# A minibinder for the calponin-homology domain of fimbrin

Target, a calponin-homology (CH) domain of *Dictyostelium discoideum* fimbrin: PIADADIVNWTNSKLSAAGKKQISGFKDSTISTGIPILDVIEAVRPGSVDPALVATSGSAEDNLLNAKLAVSTARKVGAVVFALPEDIVEVKPKMVLTLFASLWQVEM

Starting binder, 79 residues: GLTAADARRAFRIAEDHFSLNPIIGFIRSLKGFLPDALDEPGSEEAQRQYEDALEELIAAAEDEDPEAAEELRRILAKR

Folding the sequences together gives this model.
Amino acid sequence: PIADADIVNWTNSKLSAAGKKQISGFKDSTISTGIPILDVIEAVRPGSVDPALVATSGSAEDNLLNAKLAVSTARKVGAVVFALPEDIVEVKPKMVLTLFASLWQVEM
Amino acid sequence: GLTAADARRAFRIAEDHFSLNPIIGFIRSLKGFLPDALDEPGSEEAQRQYEDALEELIAAAEDEDPEAAEELRRILAKR
Repeated sequence: PIADADIVNWTNSKLSAAGKKQISGFKDSTISTGIPILDVIEAVRPGSVDPALVATSGSAEDNLLNAKLAVSTARKVGAVVFALPEDIVEVKPKMVLTLFASLWQVEM
Repeated sequence: GLTAADARRAFRIAEDHFSLNPIIGFIRSLKGFLPDALDEPGSEEAQRQYEDALEELIAAAEDEDPEAAEELRRILAKR
């Protein structure tokens, strides 16, 4: 059985190994930027995320663009992603949690 | 048959109503078939995988939330 904490710990191990900020959990507001998800995807599959495509302003428009990129990129690396970009921007915790779990499954 | 929209609705029901482990089991049982595969011509293998995965999810989560499990059955019956 996998607990929520196992997924948070895995996610943060990928972020830390890449020199990126950790998340406090699946309610962490920074997730709305799409950037933590993109960073995990890149860590799982190096070269999968073009940094020039990642928007850093924090605006709602840029966050949604990043979230769309995150969903499409996660699928390209083999994750079965049910989350919508809106679920990421709105930080819907269980949708975010299962997205990270899907990325973990790619590594397994 | 099942559509990508059906699969997404089923996942939302599961996410809202079931504990984490049946949901992870469901994702694993899809064997990498994305929901959009259900809408493509020649989708028979994806259809079979999603139907089997939904049946397993229902069985795994029936006792947790029988009403949600029944809603998933209605999605399967649509096919």

The site includes the target's N-terminal stretch from Pro1 to Ile7, a loop carrying Val80 and Phe82, and a helical surface running from Lys94 to Gln105. The target's Arg75 and Asp87 add charge. All structures and effects on binding described here are a model's predictions, presumably reasonable but not measured.

Each round mutates the baseline, the best design so far, and is compared with it. Mutations carry forward only when their variant becomes the baseline.

## Helix 1 and the middle of the site

What does R8A do, given that the binder's Arg8, in helix 1, lies near the like charge of the target's Arg75?

The calculation is indifferent, and the starting design stays the baseline. Ala8 only grazes the target's Phe82, and the binder's Ile24 loses contact with the target's Ala101. Any relief from charge repulsion seems small or offset.

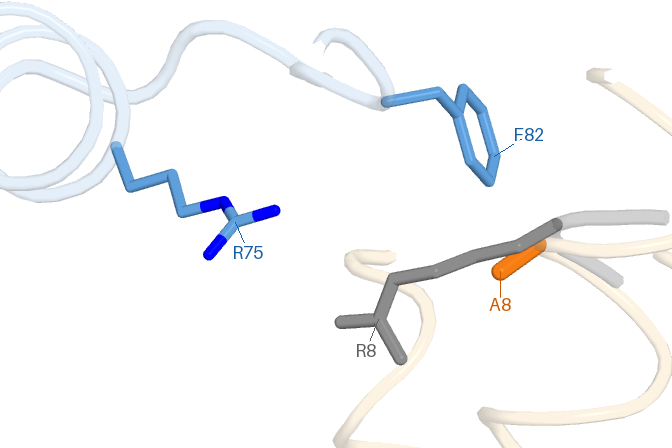
R8A, with the old side chain in gray, the new one in orange, and the target's Arg75 and Phe82 in blue. Each close-up shows one of several predicted models, with close polar atoms joined by dashes; the description keeps to bonds found in a majority of the models.

How does L30K fare in helix 2, where the binder's Leu30 rests against the target's Phe82?

It is disfavored by the calculation. The binder can no longer be placed reliably, so there are no new contacts to read. A charged side chain is probably costly to bury against this nonpolar loop.

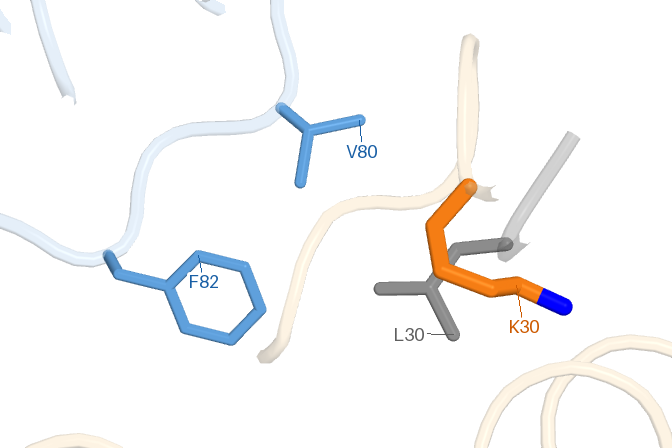
L30K beside the target's Val80 and Phe82.

What follows from E15A in helix 1? The binder's Glu15 lies against the target's Lys94 and Met95, with backbone-mediated hydrogen bonds to both.

The calculation favors it, and E15A enters the baseline. Ala15 keeps only the backbone hydrogen bond to Lys94. Elsewhere, the binder's Tyr50 meets the target's Phe82, while its Ile24 and Arg28 lose packing. Perhaps stripping water from the glutamate costs more than its contacts repay.

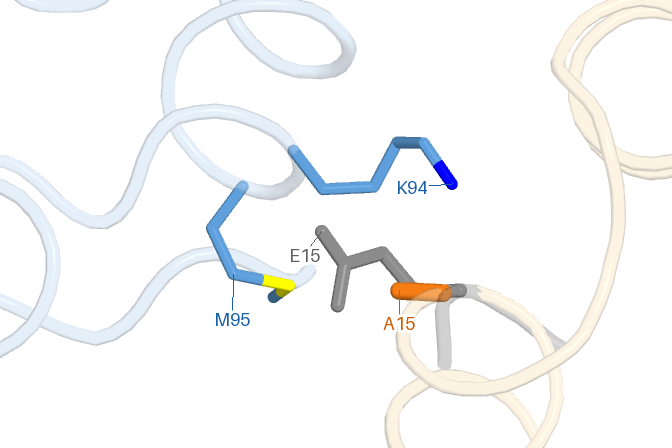
E15A beside the target's Lys94 and Met95.

What happens with F11L, at the helix 1 position where the binder's Phe11 sits among the target's Phe82, Met95 and Thr98?

This mutation is strongly disfavored, and no dependable arrangement of the complex emerges. Leucine is also hydrophobic, which suggests that the site needs the size or flat face of the ring.

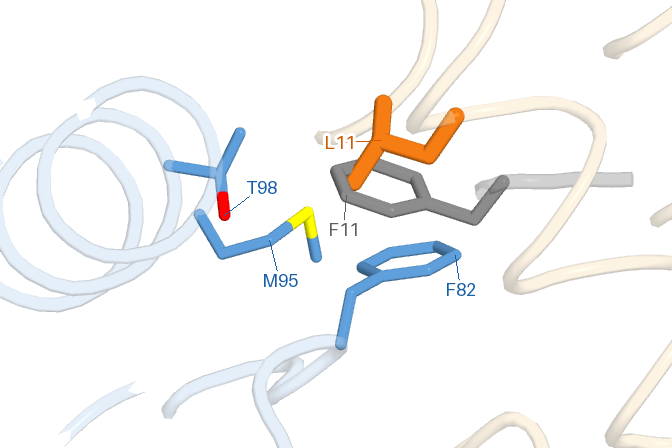
F11L among the target's Phe82, Met95 and Thr98.

## Helix 2 and its neighbors

How do N21S and L30I fare together? The binder's Asn21 touches the target's Pro1 and hydrogen-bonds to the backbone of its Ile2, while Leu30 meets the target's Phe82.

The pair is disfavored. Ser21 loses the hydrogen bond and hardly reaches the target, although Ile30 contacts both Val80 and Phe82. The binder's Leu34 and Tyr50 let go of the target's Arg75 and Phe82, respectively. Serine may be too short, or isoleucine's branching may shift the packing; this round cannot separate them.

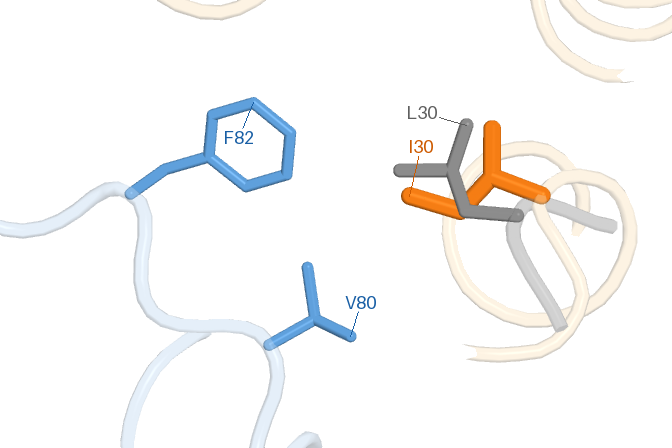
L30I beside the target's Val80 and Phe82.

What comes of combining R12V with I23H? The binder's Arg12, in helix 1, forms a salt bridge with the target's Asp87, leans on its Met95 and lies near its positively charged Lys92. Ile23, in helix 2, just brushes the target's Lys94 and Thr98.

The calculation strongly disfavors the combination and leaves the binder's position uncertain. Losing the salt bridge is a plausible cause, but a polar ring at position 23 could also contribute.

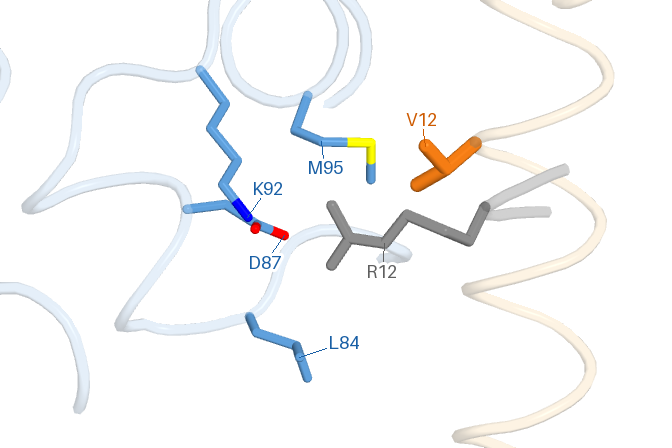
R12V with the target's Leu84, Asp87, Lys92 and Met95.

What is the effect of I24L in helix 2, where the binder's Ile24 only skims the target's Ile2, Ala101 and Gln105?

It is favored, and joins E15A in the baseline. Leu24 settles against Ile2 and makes a backbone hydrogen bond with Gln105. The two side chains are the same size, so shape is the likely explanation: leucine branches farther from the backbone and generally suits a helix better.

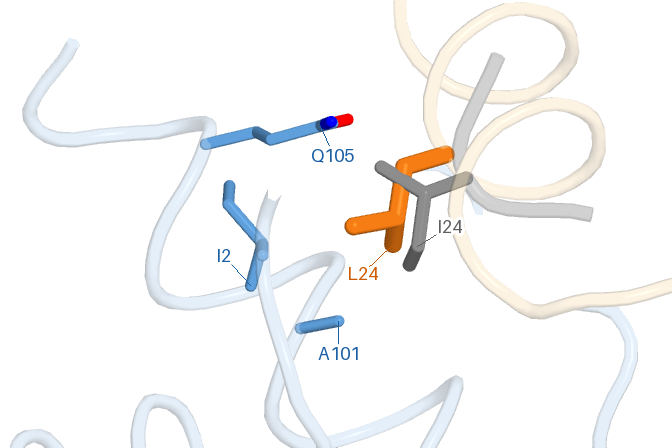
I24L with the target's Ile2, Ala101 and Gln105.

## Around the target's Phe82 and Met95

How does the design respond to F26Q with Y50F? The binder's Phe26, in helix 2, and Tyr50, in helix 4, both contact the target's Phe82.

The variant is strongly disfavored by the calculation. Neither new residue keeps a consistent contact. The binder's Ile27 gains the target's Thr98, but Leu20 parts from the target's Ile2 and Leu24 loses its hydrogen bond. Thinner packing around Phe82 probably matters, though this round isolates neither mutation.

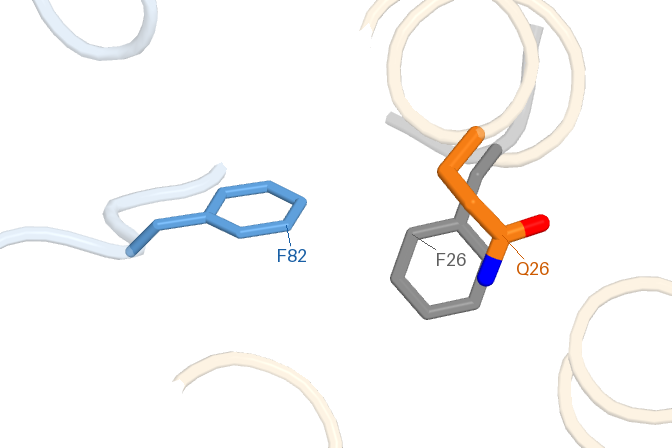
F26Q beside the target's Phe82.

What do A15E and D16Y do together in helix 1? The binder's Ala15 has a backbone hydrogen bond to the target's Lys94, which Asp16 scarcely touches.

They are strongly disfavored, and the model finds no trustworthy placement. Restoring glutamate undoes a favored mutation, but the starting design docks with Glu15 present. The bulky tyrosine, or the combination, therefore probably adds a penalty.

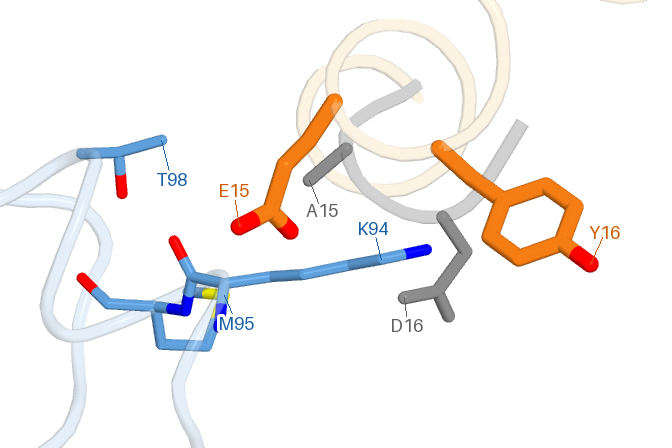
A15E and D16Y with the target's Lys94, Met95 and Thr98.

What happens when F11L comes with K31L? The binder's Phe11 contacts the target's Phe82, Met95 and Thr98, and its loop residue Lys31 hydrogen-bonds to the backbone of the target's Gln105.

The calculation disfavors this pair by a wide margin and cannot settle on a complex. F11L alone behaves the same way and may be explanation enough. K31L does not compensate, and its own effect is unknown.

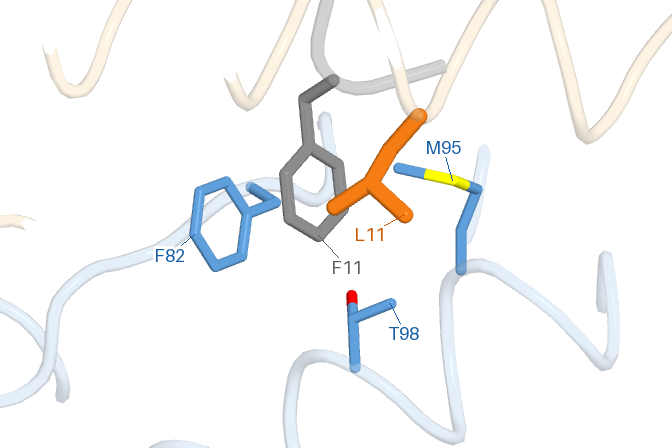
F11L with the target's Phe82, Met95 and Thr98.

How does L38A fare in helix 3, where the binder's Leu38 lies against the target's Phe82?

It is disfavored. Ala38 makes no lasting contact, and the binder's Tyr50 also leaves Phe82. The binder's Ile27 and Lys31 pick up the target's Phe82 and Val80, respectively, without making up the difference. Leucine probably helps support the cluster around Phe82.

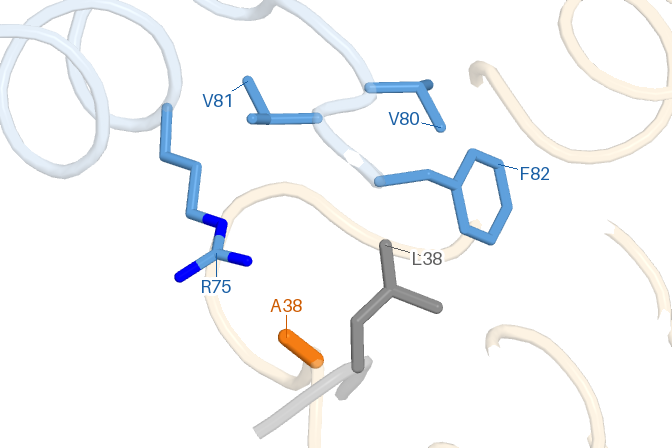
L38A with the target's Arg75, Val80, Val81 and Phe82.

What does F26V do to a design in which the binder's Phe26 rests on the target's Phe82?

The mutation is heavily disfavored. Val26 has no stable contact, and the interface rearranges. Binder helix 2 gains contacts with the target's Asp4, Ile7 and Thr98, but Phe11 loses the target's Met95, Leu20 loses its Ile2 contact, and Leu24 loses its hydrogen bond. Valine is apparently too short to stand in for the ring.

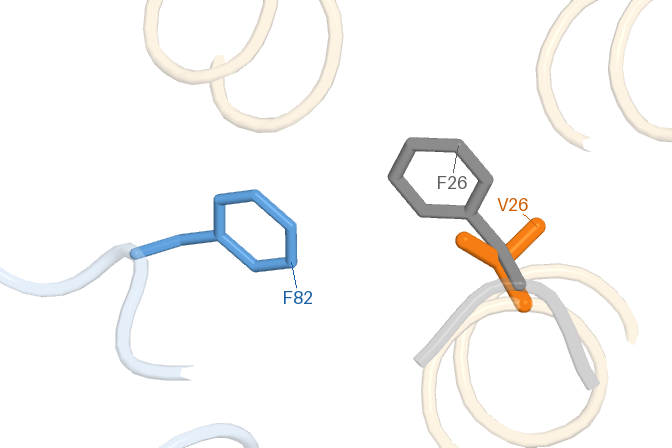
F26V beside the target's Phe82.

## Along helix 2

What results from L24F, where the binder's Leu24 touches the target's Ile2 and has a backbone hydrogen bond to its Gln105?

The calculation disfavors it. Phe24 spreads over the target's Ile2, Ala101, Gln105 and Met108, but the hydrogen bond disappears and the binder's Tyr50 loses the target's Phe82. The larger ring may gain local contact at the expense of the overall fit.

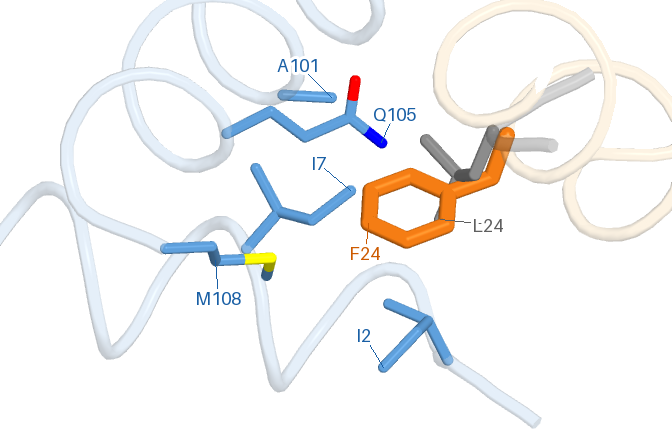
L24F among the target's Ile2, Ile7, Ala101, Gln105 and Met108.

How do I27L and G32Q fare as a pair? The binder's Ile27, in helix 2, meets the target's Val80, while Gly32, in the following loop, has no regular partner.

The pair is strongly favored by the calculation, and both mutations enter the baseline. Leu27 reaches the target's Phe82 as well as Val80, and Gln32 brushes its Gly78 and Val80. The binder's Phe33 also arrives at Phe82, although Ala15 loses its hydrogen bond. Fuller enclosure of Phe82 is a likely reason, and replacing glycine may steady the loop, but neither mutation can be credited alone.

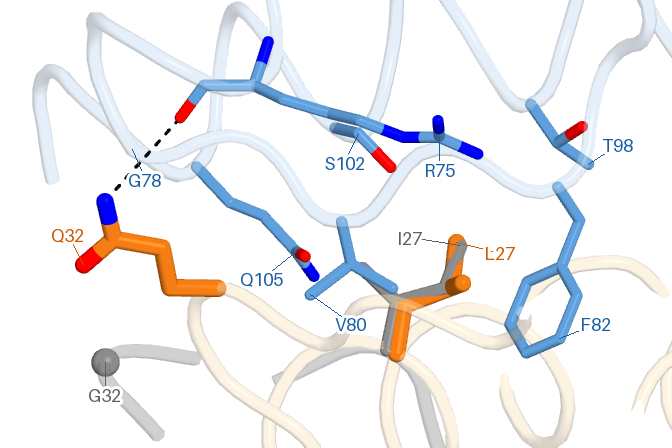
I27L and G32Q with target residues including Gly78, Val80 and Phe82.

What follows from L20W with N21F? The binder's Leu20 contacts the target's Ile2 and Ala3, while Asn21 touches the target's Pro1 and Ile2 and hydrogen-bonds to the latter's backbone.

This variant is strongly disfavored. Trp20 keeps leucine's partners, adds the target's Ile7, Leu97, Thr98 and Ala101, and hydrogen-bonds to its Asp4. Phe21, however, makes no consistent contact, and the binder's Phe33 leaves the target's Phe82. Losing asparagine's hydrogen bond may matter, as it may with N21S, or tryptophan may displace the binder.

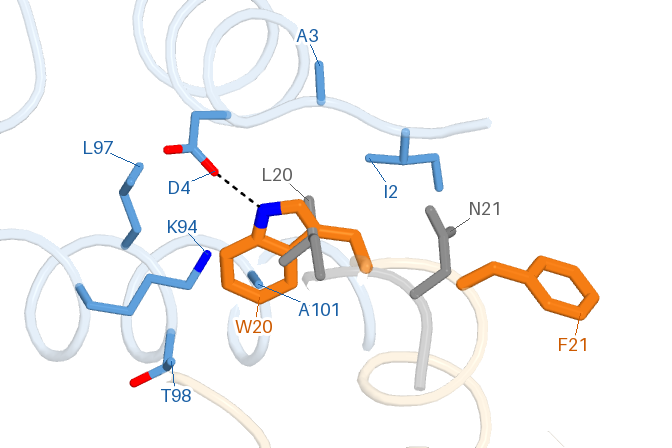
L20W and N21F with target residues including Ile2, Ala3, Asp4, Leu97, Thr98 and Ala101.

## Facing the target's Phe82 and Thr98

What does Y50F do on its own, with the binder's Tyr50 lying against the target's Phe82?

It is neither favored nor disfavored, so the baseline keeps tyrosine. Phe50 holds the same contact, suggesting that the hydroxyl adds little. This also points to F26Q as the main liability in the earlier pair, although the baseline differs.

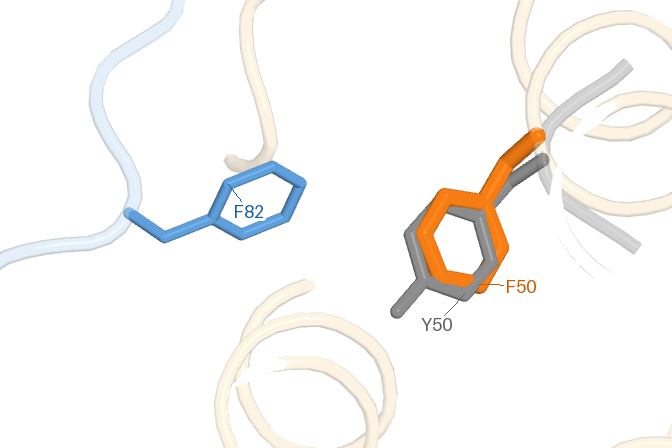
Y50F beside the target's Phe82.

What comes of F11H with I23T? The binder's Phe11 sits among the target's Phe82, Met95 and Thr98, while Ile23 only grazes Thr98.

The calculation strongly disfavors them and gives no reliable docking. Histidine's smaller, more polar ring probably suits this patch poorly, consistent with the sensitivity seen for F11L. Threonine at position 23 may contribute too.

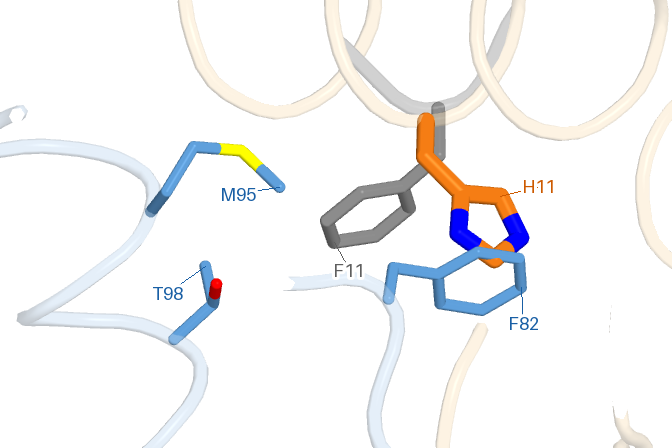
F11H, with the variant laid onto the earlier design's pose, beside the target's Phe82, Met95 and Thr98.

## The whole interface

The best design carries E15A, I24L, I27L and G32Q. The calculation strongly favors it over the start and predicts its interface with confidence.

Its sequence: GLTAADARRAFRIAADHFSLNPILGFLRSLKQFLPDALDEPGSEEAQRQYEDALEELIAAAEDEDPEAAEELRRILAKR

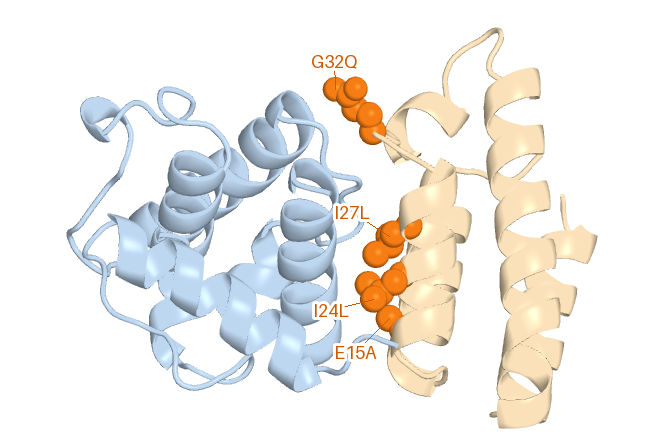
The final complex, with the target in pale blue, the binder in pale orange, and side chains that differ from the start as orange spheres.

The predictions favor a binder that surrounds the target's Phe82 with nonpolar side chains, here Phe11, Phe26, Leu27, Leu30, Phe33, Pro35 and Tyr50. Binder positions 11 and 26 do best with phenylalanine, position 38 prefers leucine to alanine, and position 50 accepts tyrosine or phenylalanine. Leu27 and Gln32 are favored as a pair.

Near the target's N-terminus, binder position 24 prefers leucine to isoleucine or phenylalanine. Beside the target's Lys94, binder position 15 prefers alanine to glutamate. The favored designs also retain Asn21, for its hydrogen bond to the target's Ile2 backbone, and Arg12, for its salt bridge to the target's Asp87, though neither is tested alone.

The predictions argue against shrinking the rings at binder positions 11 and 26, putting lysine at 30, or placing large aromatics at 20 and 21 together. A side chain that touches more of the target can still be disfavored when contacts elsewhere are lost.